Mutating a minibinder against TsaE

The binder covered a patch of the bacterial tRNA threonylcarbamoyladenosine biosynthesis protein TsaE where strands bearing hydrophobic side chains meet acidic helical segments and exposed loops. All structures and binding effects here were computed, and none was tested experimentally.

Target sequence: MTTADPEETRALGRLFGELVAAGLVVLLNGDLGAGKTCFAQGVAGGLEVSSESPVTSPSYTLLNIHHGRLPFYHFDLYRLSQVDDLADLGYDEFAEGDGLTLVEWADRMTGALAASVAVSIDILAGQQRRFRFDALDDRGEKLLQQLARKCSCTDKPA

Starting binder, 90 residues: MDRIEKLRLVIKQLKFQLNYAKLIIDDPDILEELKEEFDDIREEFAEYREDGSPDIYYRFREKLKKYFLKLISVMGDEEFRDSFLNLFKR

A model of the two together, with the target as the first chain:
Amino acid sequence: MTTADPEETRALGRLFGELVAAGLVVLLNGDLGAGKTCFAQGVAGGLEVSSESPVTSPSYTLLNIHHGRLPFYHFDLYRLSQVDDLADLGYDEFAEGDGLTLVEWADRMTGALAASVAVSIDILAGQQRRFRFDALDDRGEKLLQQLARKCSCTDKPA
Amino acid sequence: MDRIEKLRLVIKQLKFQLNYAKLIIDDPDILEELKEEFDDIREEFAEYREDGSPDIYYRFREKLKKYFLKLISVMGDEEFRDSFLNLFKR
Repeated sequence: MTTADPEETRALGRLFGELVAAGLVVLLNGDLGAGKTCFAQGVAGGLEVSSESPVTSPSYTLLNIHHGRLPFYHFDLYRLSQVDDLADLGYDEFAEGDGLTLVEWADRMTGALAASVAVSIDILAGQQRRFRFDALDDRGEKLLQQLARKCSCTDKPA
Repeated sequence: MDRIEKLRLVIKQLKFQLNYAKLIIDDPDILEELKEEFDDIREEFAEYREDGSPDIYYRFREKLKKYFLKLISVMGDEEFRDSFLNLFKR
């Protein structure tokens, strides 16, 4: 999928956020400035998070919690390098819990994080971005099938 | 979202921030103080869940804000402050 500008990226995030259910874990991969936070802002919109609860990357806090129709656990793992540190932080309590867990910079960890969907963002020319959605379990597969139907798009790689 | 659920999320974030403080702060006296105060917060939350009165809610909410500000003084920045305060907005 390709988005032309930040508004389309937020719109894609919104469609995704409308489809998520409690207990889902989403990994969000991409370089600095790729649009991870813009996508996360869209997801928050789809979760009906209040506009008075601004969504910014939690680079220093590692976690920001928002609430809409379900809790939104927004992680940024840029400053962590070890999965054991994440366990010490109590990550499993969020990931196995009652909300959506969205994790930026998960690919910096030395171990794999269990997840339902991985979202990868590539920077193209100008403000264009390419989104790749990978299902990592059955819940992810169902969600991505629903997303494809809502976008009236099929994932047709060249 | 009701008051109990909102407070639960605030406490959940404070627990996460305390755990992060344990990873980055070397002063054991500060860490023990933060841990003891968080344990007190958990006990008071259990009391609030039993009673639920508005007076207990507002006093407890102020205690959570004080604890959050203490965590900022040790580790957080303006982003952390804004995220935490947004959990109280309606």

Each design was built on the best one so far, called the reference, and compared with it. Initially this was the starting binder, which met the target mainly through helices 1 and 4.

N19V with Y20W, both in helix 1, weakened predicted binding. Valine still touched target L89 but could not keep asparagine's hydrogen bond to its backbone. Tryptophan retained tyrosine's contacts and also reached target L80, apparently without sufficient benefit.

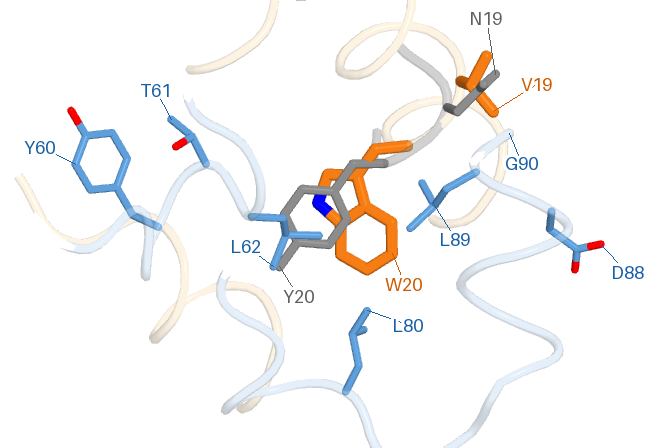
N19V and Y20W near target L62, L80 and L89, with old side chains gray, new ones orange and target residues blue. In every panel, a dashed line is a polar contact in that particular model; a bond that most other predictions lack is treated as absent in the text.

E79R and F80I, in helix 4, left the ranking about the same. Arginine gave up a hydrogen bond to target T56 and lay against target Y60, near the like charge of the target's own R79. Isoleucine kept the contact with target T61 and added Y60, perhaps compensating.

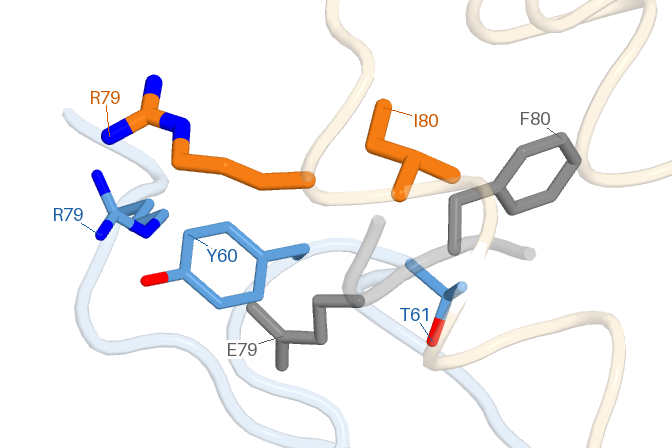
E79R and F80I near target Y60, T61 and R79, with the old binder superimposed on the new pose.

Q13Y with N19R gave a better predicted binder and became the reference. Tyrosine stayed against target I65, although glutamine's hydrogen bonds to the strand backbone were lost. Arginine preserved the bond to target L89 and added a salt bridge to target E93. Either mutation could have supplied the gain.

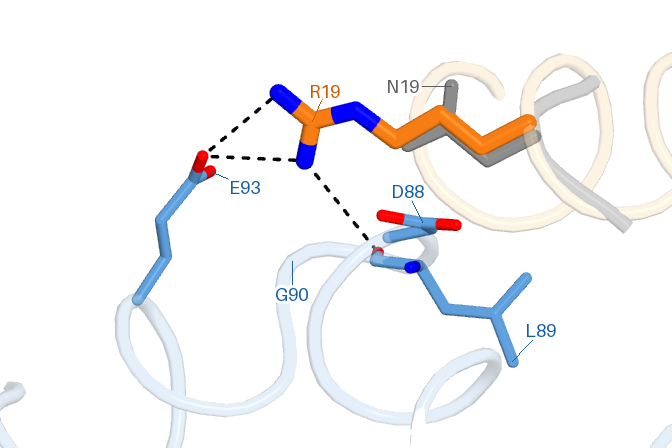
N19R beside target L89 and E93.

Predicted binding was much weaker with L9Q and R19K. Leucine had rested on target I65, P71 and Y73, a largely hydrophobic patch that polar glutamine hardly engaged. Lysine kept the positive charge but lost both the bond to target L89 and the bridge to E93, and the binder shifted.

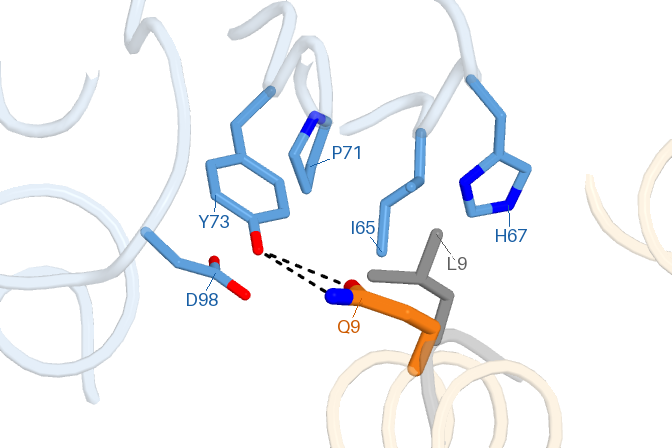
L9Q near target I65, P71 and Y73.

E32A, F68Y and R81P made no appreciable difference to predicted binding. Binder positions 32 and 68 had no lasting target contact before or after, while the proline picked up one with target N64.

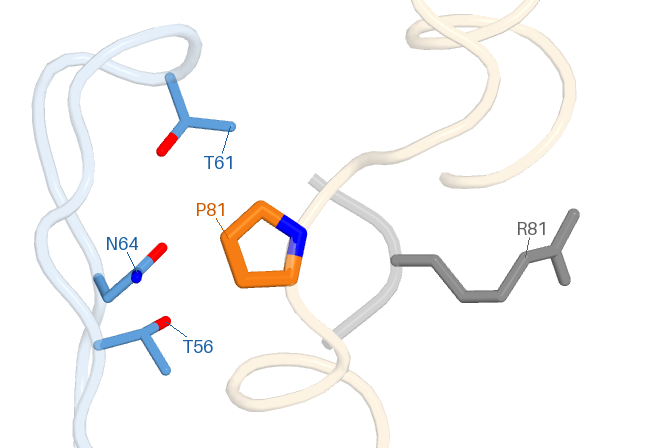
R81P near target N64, with the old binder overlaid on the new pose.

The design carrying K12M, F16L and Y20F ranked far worse. It could not be placed reliably on the target, so its contacts were unknown. In the reference, binder F16 sat among target L62, L63, F75, L89 and F94. A smaller leucine might underfill that site, though the other mutations could also be responsible.

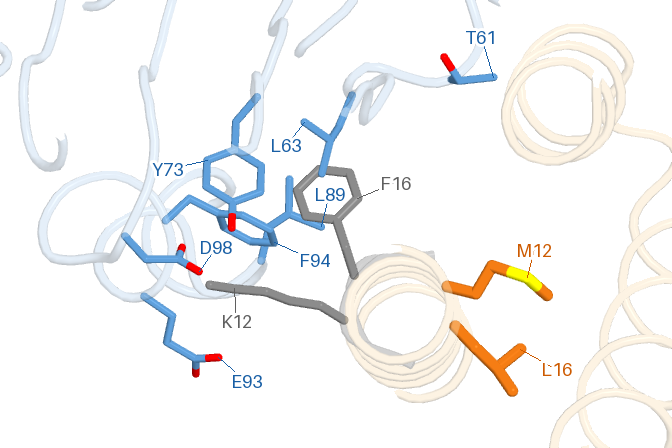
F16L and K12M, laid onto the earlier pose, near target L63, Y73 and F94.

L23Y, S83L and N86M were together expected to hurt binding. Tyrosine kept the contact with target L89 but lost D85, and leucine replaced serine's hydrogen bond to target N64 with simple packing. Methionine settled against target S53 and P54, which asparagine had only grazed, but this seemingly did not offset the losses.

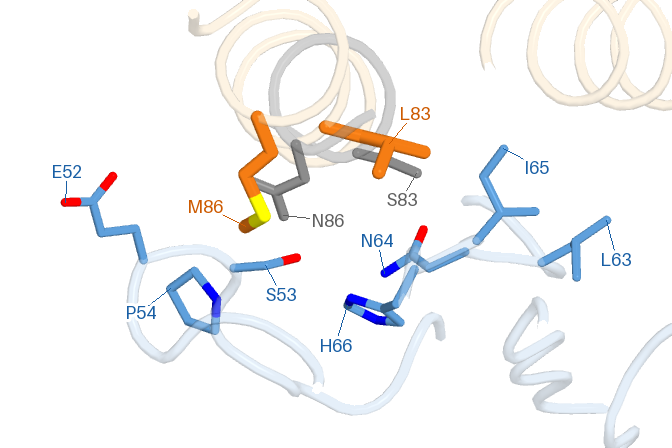
N86M and S83L near target S53, P54 and N64.

L23E, E79Y and K89R produced a much poorer predicted binder. Binder L23 had lain against target D85 and L89, and glutamate put a negative charge beside target D85 and D88, making repulsion a likely cause. The arginine also lost lysine's hydrogen bond to the backbone of target E52, while the tyrosine gained bonds to the backbone of target Y60 and T61.

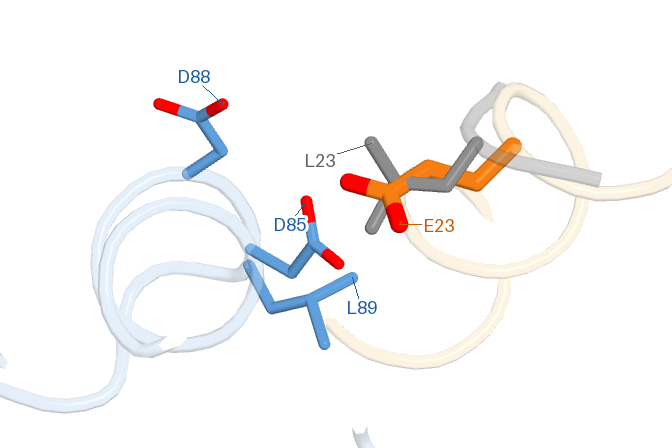
L23E beside target D85, D88 and L89.

K12M, Y20L and I24R were predicted to strengthen binding, and all were carried forward. Methionine surrendered lysine's hydrogen bond to target Y73 and salt bridge to D98, instead laying its nonpolar chain against target Y73 and F94. Leucine held on to target L62 and L89 and added T61. Arginine reached the backbone of target Y60 with a hydrogen bond, where isoleucine had made no stable contact. M12 was therefore acceptable in this company, which pointed suspicion for the earlier collapse toward F16L or Y20F.

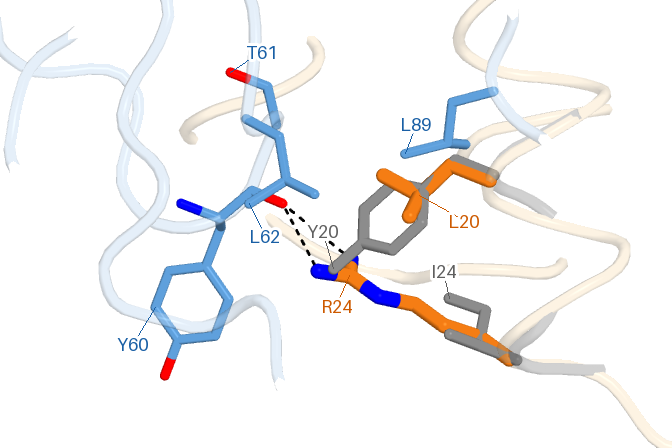
Y20L and I24R near target Y60, T61, L62 and L89.

With R19N, R59E and F80P, predicted binding was essentially unchanged. Asparagine kept the backbone bond to target L89 without the bridge to E93, proline lost the contact with target T61, and binder position 59 stayed out of the interface. That salt bridge thus appeared dispensable here.

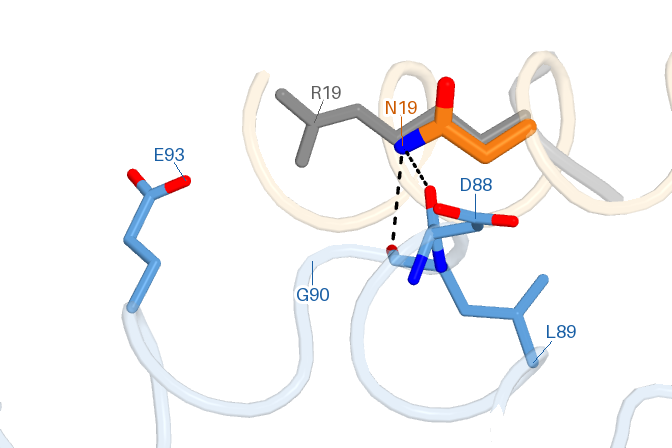
R19N beside target L89 and E93.

Y13L, F16Y and L20F greatly weakened predicted binding. No trustworthy arrangement of the complex emerged. Tyrosine's hydroxyl may have been unwelcome in the hydrophobic site around binder F16. However, both designs that altered F16 also put phenylalanine at position 20, so the effects could not be separated.

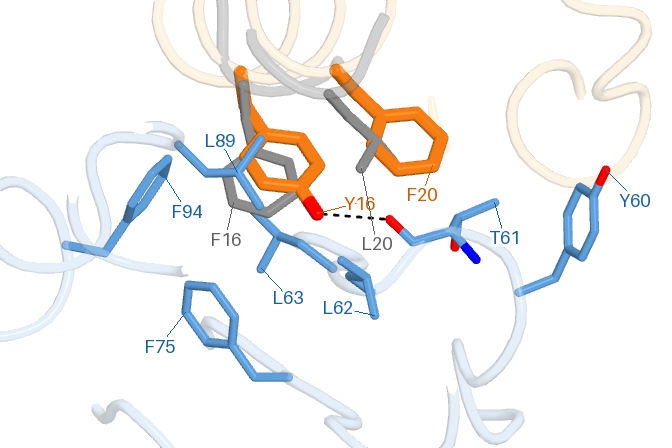
F16Y and L20F near target L62, F75, L89 and F94.

R8H, L23T and R24F ranked worse. Each removed an interaction: the salt bridge to target D98, the packing against target D85 and L89, and the bond to the backbone of target Y60, respectively. None of the replacements found a firm contact of its own.

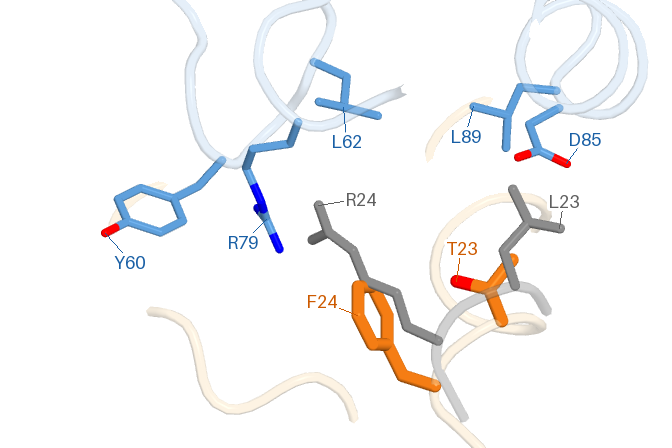
L23T and R24F near target Y60, D85 and L89.

Predicted binding was stronger with D2V, I25V and I72L, and this design became the reference. None of these positions touched the target consistently, before or after. Elsewhere, binder N86 gained a hydrogen bond to target S53 while some other contacts disappeared, so the interface offered no clear explanation.

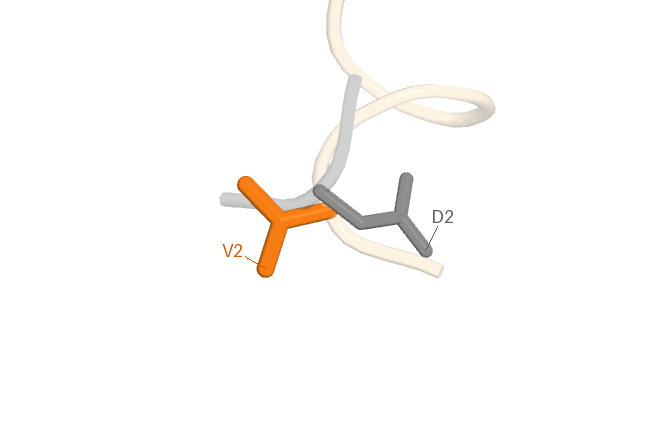
D2V, with no target residue close enough to show.

Y13Q, F60L and N86Y made a far poorer predicted binder. Glutamine recovered its bonds to the backbone of target L63 and I65, and binder position 60 remained out of contact. The new tyrosine traded the bond to target S53 for packing against P54, and binder E79 lost its bonds to the backbone of target S59 and Y60. Together with the earlier gain involving Q13Y, this suggested a preference for tyrosine at position 13, without proving it.

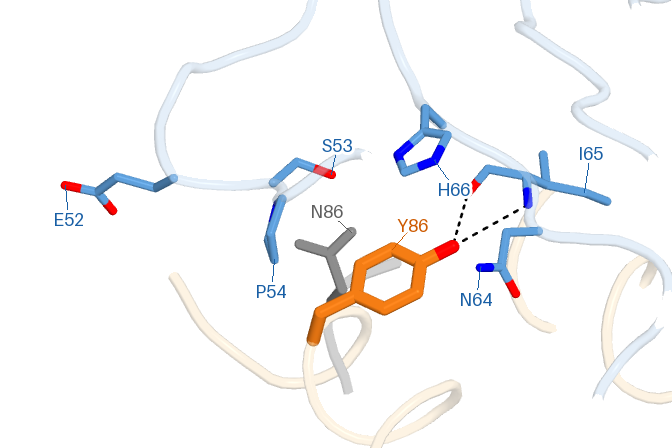
N86Y near target S53, P54 and N64.

I11V, D77I and N86Y were expected to hurt binding. Binder position 11 made no lasting contact either way, and isoleucine only brushed target Y60, where aspartate had rested. Tyrosine again lacked the bond to target S53, and binder E79 lost its hold on target P58 and S59, suggesting a looser fit along that loop.

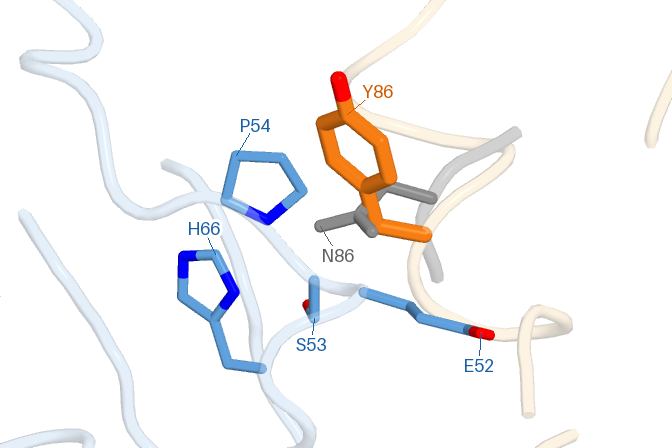
N86Y beside target E52, S53, P54 and H66.

I30L with R81P ranked worse. Binder position 30 stayed off the interface, and proline only skimmed target N64. Binder E79 again lost its bonds to the backbone of target S59 and Y60. Proline may have disturbed helix 4, but it had been tolerated in an earlier combination, so the cause remained uncertain.

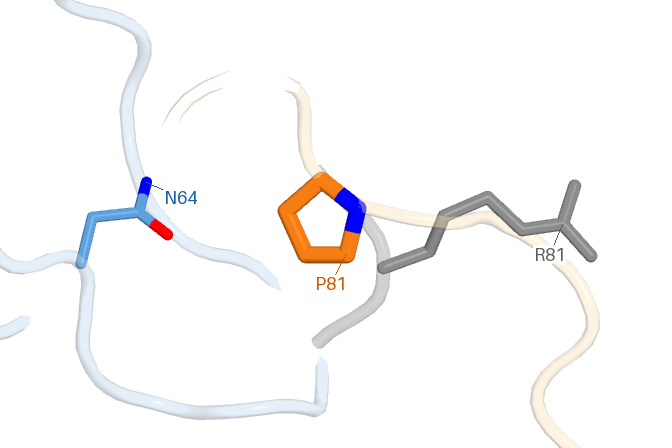
R81P near target N64, with the old binder superimposed on the new pose.

The best design overall was the one that added D2V, I25V and I72L to the retained Q13Y, N19R, K12M, Y20L and I24R. It ranked far better than the starting binder, and its interface was modeled with confidence.

Final sequence: MVRIEKLRLVIMYLKFQLRLAKLRVDDPDILEELKEEFDDIREEFAEYREDGSPDIYYRFREKLKKYFLKLLSVMGDEEFRDSFLNLFKR

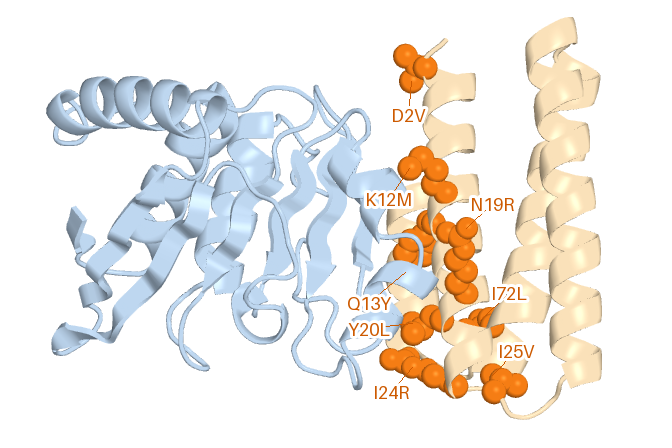
The final complex, with the target pale blue, the binder pale orange and side chains that differ from the start as orange spheres.

Because mutations always came in groups, preferences at single positions remain inferences. The predictions favored a hydrophobic face on binder helix 1: L9 and Y13 over target I65, M12 against target Y73 and F94, F16 in the central hydrophobic site, and L20 and L23 against target L89. Around it, they favored hydrogen bonds to the target backbone from binder Q17, R24 and an arginine or asparagine at 19, with positive R8 and K15 facing target D98 and E93. On helix 4, they favored polar side chains, with binder E79 along the target's S59 to T61 backbone, S83 bonded to target N64 and N86 to target S53.

The predictions disfavored designs with polar replacements for binder L9 or L23, especially an acid beside target D85 and D88, designs with methionine or tyrosine at binder position 86, and those that replaced F16 while placing phenylalanine at position 20.